Side-chain replacements in a nanobody modelled against 3-oxoacyl-[acyl-carrier protein] reductase

The target was 3-oxoacyl-[acyl-carrier protein] reductase from leotiomyceta, or possibly one domain of it.

Target sequence: MASLEGKVIAVTGAASGIGRAVARECASRNARLALADVQRKQLEEFAKELESEGTEVTATVVDVSDSDSVDRWIGATIDHYGRLDGAANIAGIEGDEKVFLITTRSL

Starting nanobody, numbered sequentially rather than by an antibody scheme: QVKLQQSGGGLVQPGGSLRLSCAASESVPNIDSMGWYRQAPGNQRELVATITSDGSTNYADSVKGRFTISRDNAKNTVYLQMNNLEPGDTAVYYCNLRGEDPWITFISYWGQGTQVTVSS

Computed backbone of the complex, before any changes:
């Protein structure tokens, strides 16, 4: 099982569904997480859950249709962790197709 | 990036005392709470003590009256004074800081862990 130790993974749609499951899988591989969703309460409760299990996590209320909000979130994520290694863009994706994008910035 | 550095653990006899320290490398804005957790081998991590930004404290029943959490904001440090230690207090102790900033509404930081062993 490939470890994500030391990696920072951003996950949109993280409060529920596929995004939540992707975030939980990344955490199980020792990733540090930057979570985003529009559902503040659900997002914060999930972040608290991951925190209690020892995961380094941030959570931000982000509407992915607002590009300025996304830009600020990504900038803040990189400022906080010093890197961003991948992103899972789950928000707004449902049905027969899933898009999972991982971007690395190790330099 | 904020780093949490822990110190102060070790081996102590029953009835002894230890003071744990956890220093943040820089100020953490808008801290909701600071806390200490512990985890013995084979057990789940459990809360030991918390201190909120207004100074309110909360303790696990098993440590009330024996442990005291405190903080020094000028040094970005949280402490756990542990008195009258018992073998059941043996665990790895982790400090935790939870906060937010204008762009991130939930941030958690964890220390590396400090071993405390209470043995006769």
């Amino acid at each position: 099982m490939a470890s994500l130790e030391g990696k920072v993974i951003a996950v949109t749609g993280a409060a529920s569904g596929i995004g939540r499951a992707v975030a939980r899988e990344c955490a199980s591989r020792n990733a540090r997480l930057a979570l985003a969703d529009v559902q503040r309460k659900q997002l914060e409760e999930f972040a608290k859950e991951l925190e209690s299990e020892g995961t380094e996590v941030t959570a931000t209320v982000v509407d992915v249709s607002d590009s300025d909000s996304v830009d600020r979130w990504i900038g803040a994520t990189i400022d906080h962790y010093g890197r961003l290694d991948g992103a899972a863009n789950i928000a707004g994706i449902e049905g027969d197709e899933k898009v999972f994008l991982i971007t690395t910035r190790s330099l | 990036q904020v780093k949490l550095q822990q110190s102060g653990g070790g081996l102590v006899q029953p009835g002894g005392s230890l003071r744990l320290s956890c220093a943040a490398s820089e100020s953490v804005p808008n801290i909701d709470s600071m806390g200490w957790y512990r985890q013995a081998p084979g057990n789940q991590r459990e809360l030991v003590a918390t201190i909120t930004s207004d100074g309110s404290t909360n303790y696990a029943d098993s440590v009330k009256g024996r442990f005291t959490i405190s903080r020094d904001n000028a040094k970005n440090t949280v402490y756990l004074q542990m008195n009258n230690l018992e073998p059941g207090d043996t665990a790895v102790y982790y400090c935790n800081l939870r906060g937010e900033d204008p762009w991130i509404t939930f941030i958690s930081y964890w220390g590396q862990g400090t071993q405390v062993t209470v043995s006769s």

All structures and binding outcomes described here were computed, and none was measured experimentally.

The first design carried L97R/I107L/S108Y in the binder's CDR3 loop. L97 had made no steady contact, I107 had rested against target T58 and H80, and S108 had touched target E51 while hydrogen-bonding backbone to backbone with target V57. The predicted consequence for complex formation was negligible, and the starting nanobody remained the working design. The binder was, however, placed differently: L107 met target L4 and K7, Y108 bonded to target D85 and E97, and R97 stayed free. The tie therefore said little about the original site.

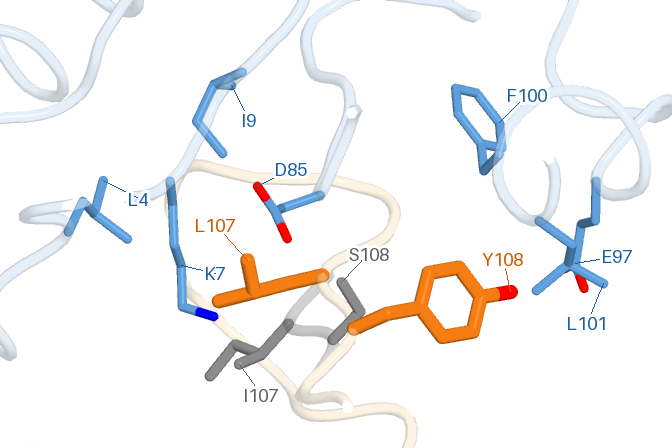
I107L and S108Y near target L4, K7, D85 and E97, with the old binder laid onto the new pose (old side chains gray, new ones orange, target residues blue). Here and below, any dashes link polar atoms that lie close in one sampled model; only those that persist from model to model count as bonds in the text.

R98K/F106K replaced an arginine that formed a salt bridge with target E51, close to target K48, and a phenylalanine that lay against target A47, K48, E51, V57 and A59. The variant was predicted to bind far worse and was dropped. No reliable pose emerged. A charge may have been unwelcome on the largely nonpolar surface under F106, but this design could not separate the replacements.

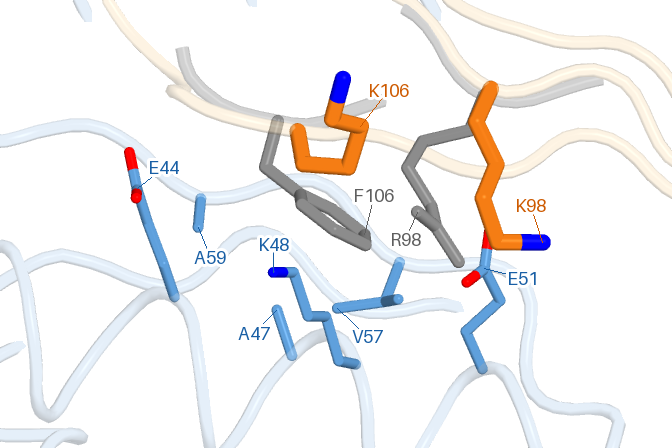
R98K and F106K laid onto the earlier pose, beside target A47, K48, E51 and V57.

In L97I/F106Y/Y109Q, the free L97 and the well-packed F106 changed along with Y109, which had leaned on target H80. The result was poorer predicted binding. I97 grazed target E51, Y106 hydrogen-bonded to it, and Q109 left H80 to bond with target E56. Binder S108 also exchanged a bond to the target V57 backbone for one to E51. The new polar contacts apparently did not repay what was lost.

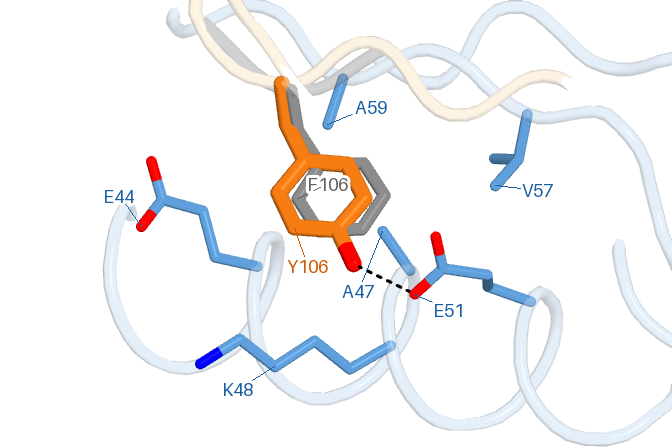
F106Y among target A47, K48, E51 and A59.

F106W/S108M enlarged two residues whose backbones had paired with the target strand at A59 and V57. Predicted binding stayed about level, and the working design was retained. The nanobody again adopted another pose, with W106 pairing with the backbone of target A87 and M108 with that of target D85. The larger side chains may have fitted poorly at the original site.

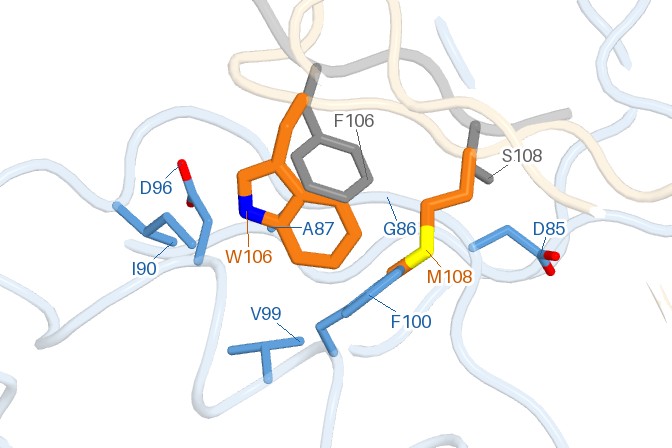
F106W and M108's replacement of serine near target D85, A87, V99 and F100, with the old binder laid onto the new pose.

S108H changed only the serine lying by target E51 and V57. When it was introduced, the modelled complex was far weaker, and the binder could not be placed with confidence. Together with the altered poses of the tyrosine and methionine designs, this suggested that position 108 had little room in the original pose.

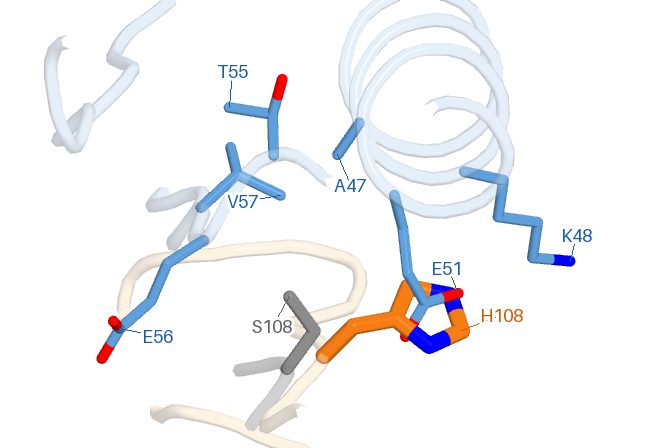
S108H superimposed on the earlier pose, with target E51, T55, E56 and V57.

R98H put a shorter, mostly neutral side chain in place of the arginine bridging to target E51. The predicted consequence was a loss of binding. H98 still touched and hydrogen-bonded to E51, and binder T105 gained a bond to target E44, but these seemed an incomplete substitute for the salt bridge.

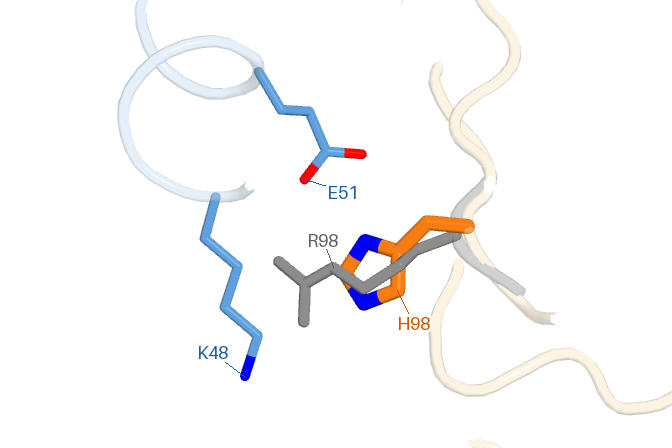
R98H beside target K48 and E51.

R98K, now alone, kept the positive charge facing target E51. This variant was discarded, with far worse predicted binding and no dependable pose. Charge alone was evidently insufficient, since histidine had fared better. Arginine's reach and its flat, hydrogen-bonding head may both have mattered, although there were no contacts to confirm this.

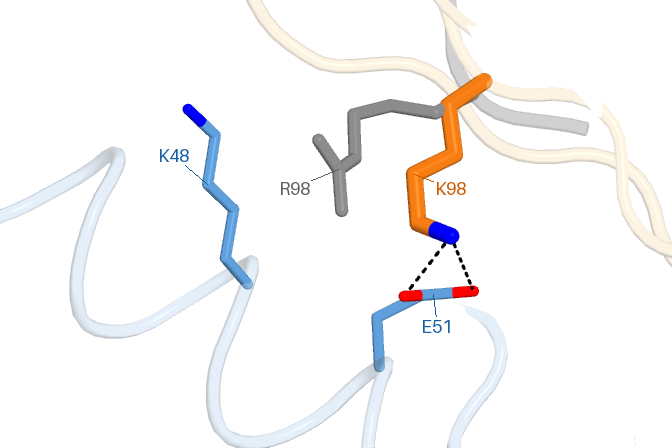
R98K with target K48 and E51.

D101N/W103D/T105L altered the middle of CDR3. D101 had lacked a steady partner, W103 had lain against target R72 and A76, and T105 had hydrogen-bonded to the backbone of target A59. The outcome was improved predicted binding, and this became the working design. N101 remained free and D103 touched only A76, while L105 kept the backbone pairing and packed against target E44, A59, T60 and V61. Added nonpolar packing was a plausible cause, but no single replacement could be credited.

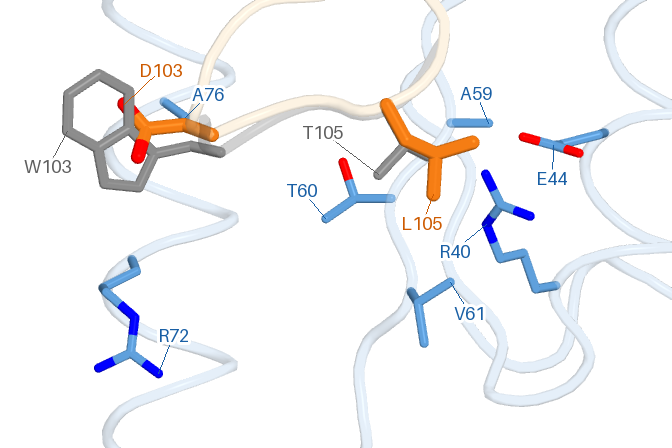
W103D and T105L with target E44, A59, V61, R72 and A76.

D54G/L105R replaced that leucine, which covered target E44 and A59 to V61, and a CDR2 aspartate with no steady contact. Predicted binding hardly moved, and neither replacement was kept. G54 made no lasting contact, and R105 retained the backbone bond to A59 while approaching the like charge of target R40. The backbone pairing thus appeared to tolerate quite different side chains here.

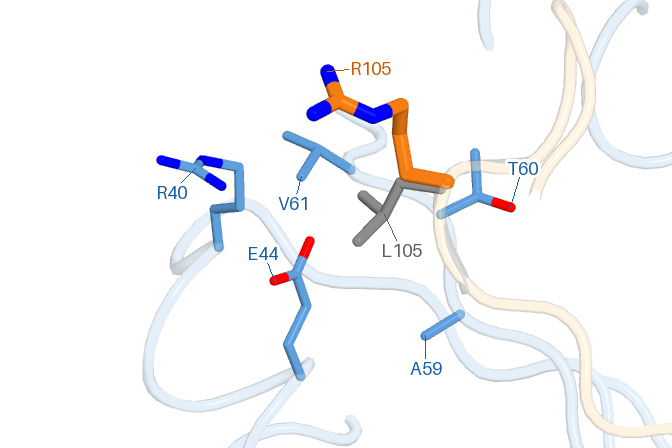
L105R near target R40, E44 and A59.

Y109L exchanged the aromatic ring resting on target H80 for a smaller aliphatic group. With this replacement the modelled complex was tighter, and it was carried forward. L109 still lay against H80, binder Q1 now reached target Y81 and G82, and binder W110 reached target T55. Binder N96 lost its bond to target E51, and F106 lost some packing. Leucine may have let the framework settle closer while preserving the H80 contact.

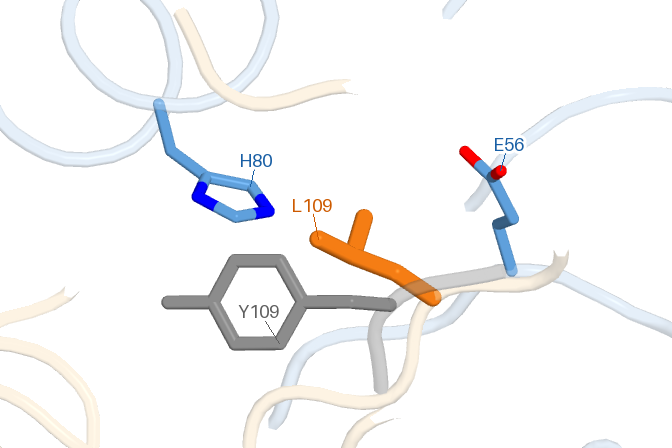
Y109L beside target E56 and H80.

R98N placed a short, neutral amide where arginine had packed against target E51 and paired with its charge. The computed effect on complex formation was a large loss. N98 still touched E51, but the salt bridge disappeared, as did a hydrogen bond from binder S108 to the same glutamate. This again pointed to a specific need for arginine.

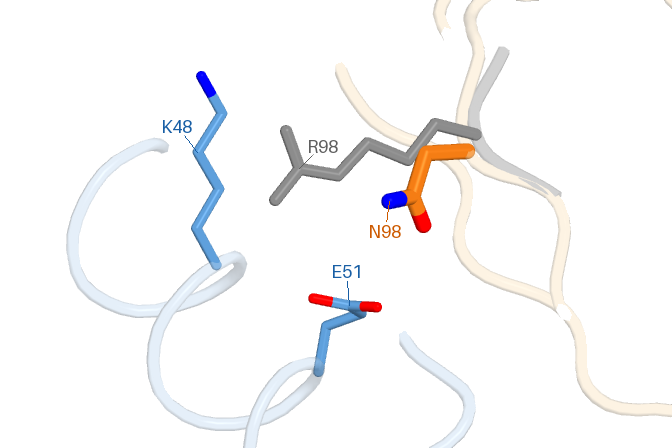
R98N near target K48 and E51.

I107L/L109H changed two residues that both rested on target H80. The variant was predicted to bind far worse and was set aside. L107 stayed on H80, whereas H109 turned to bond with target E56, and the contacts of binder Q1 with target G82 and binder W110 with target T55 were lost. As with glutamine earlier, a polar residue at 109 seemed to be drawn away from H80, although I107L may have shared the blame.

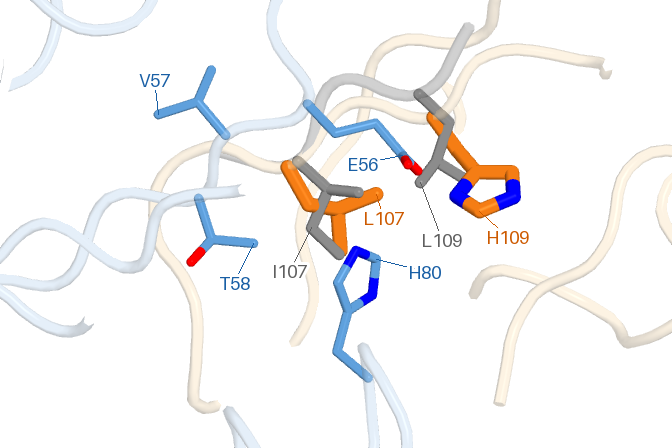
I107L and L109H with target E56, T58 and H80.

E100R/L105I reversed the charge of a residue with no steady contact and reshaped the leucine, which by then touched target R40, E44 and V61. The net result was better predicted binding, and both replacements entered the working design. I105 packed against target R40, E44 and A59 with its backbone pairing intact, and binder D103 gained a backbone hydrogen bond to target T60. Isoleucine's β-branching favors extended strands and may have steadied the pairing. R100 found no steady partner, but a longer-range charge effect could not be excluded.

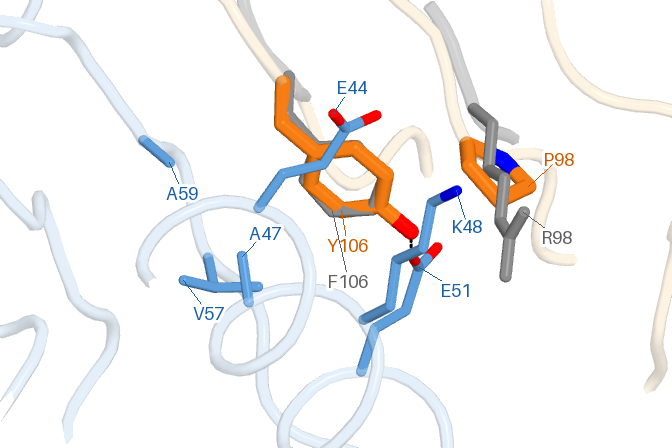
L105I and E100R with target R40, E44, A59 and T60.

N96Y enlarged a residue that by now only brushed target E51. Predicted binding went down. Y96 likewise only brushed E51, while binder F106 regained packing on target E51 and A59 and binder D103 lost its bond to target T60. The contacts offered no clear explanation beyond a possible small shift of the loop.

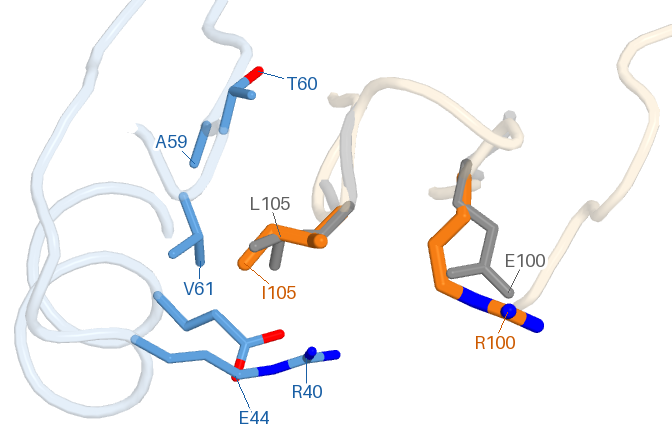

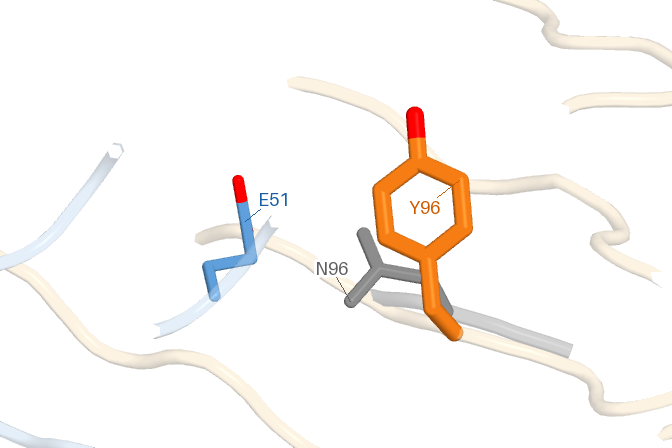

N96Y beside target E51.

N96S/I105V/F106N shrank the marginal N96, the isoleucine against target R40, E44 and A59, and the phenylalanine against target A47, K48 and V57. Once these were introduced, the predicted complex was far weaker and had no trustworthy pose. Loss of the aromatic packing at 106 was a likely contributor, although it was not isolated.

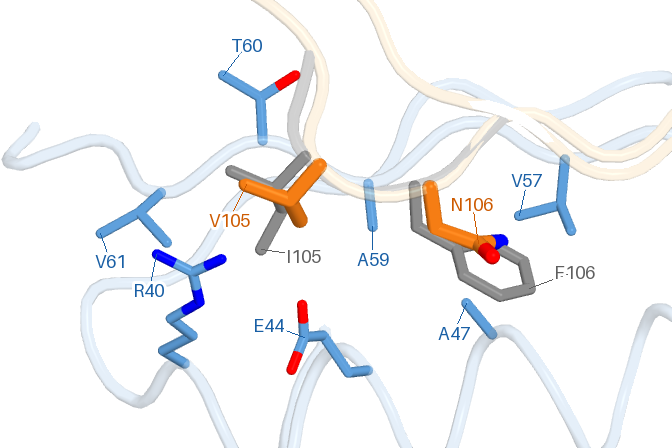
I105V and F106N laid onto the earlier pose, near target R40, E44, A47, V57 and A59.

I107F put an aromatic ring in place of the isoleucine touching target H80. The predicted consequence was a large loss of binding. F107 contacted both T58 and H80 of the target, but neighboring contacts changed: binder R98 moved off target K48, and binder I105 traded target E44 for V61. The ring may have displaced the loop, though these changes did not explain the size of the loss.

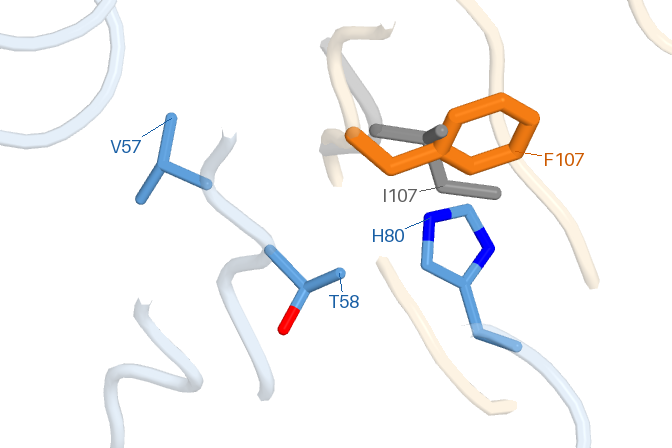
I107F with target V57, T58 and H80.

The best design overall was the working design carrying E100R/D101N/W103D/T105I/Y109L. It was predicted to bind far better than the starting nanobody, and its interface was modelled with confidence.

Final sequence: QVKLQQSGGGLVQPGGSLRLSCAASESVPNIDSMGWYRQAPGNQRELVATITSDGSTNYADSVKGRFTISRDNAKNTVYLQMNNLEPGDTAVYYCNLRGRNPDIIFISLWGQGTQVTVSS

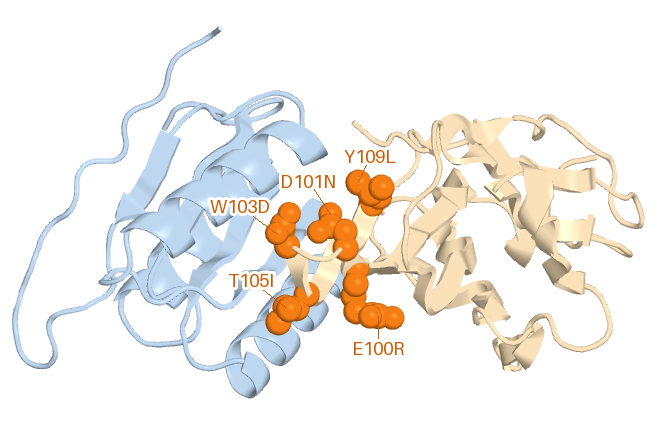
The whole final complex, with the target pale blue, the binder pale orange and the side chains that differ from the start as orange spheres.

Overall, the predictions favored a CDR3 lying along the target strand, with the backbones of binder residues 105 and 106 bonded to target A59 and that of 108 to target V57. They favored arginine at 98 for the salt bridge to target E51, phenylalanine at 106 against target A47, K48 and V57, and a small serine at 108. Aliphatic side chains suited the rest, with isoleucine at 105 and with I104, I107 and L109 around target H80, flanked by framework Q1 and W110. The changes at 100, 101 and 103 were favored only in combination with others. The predictions argued against replacing R98, even with lysine, and against bulky rings at 96, 107 or 108. On the less direct evidence of combined replacements, they also disfavored polar side chains at 106 and 109.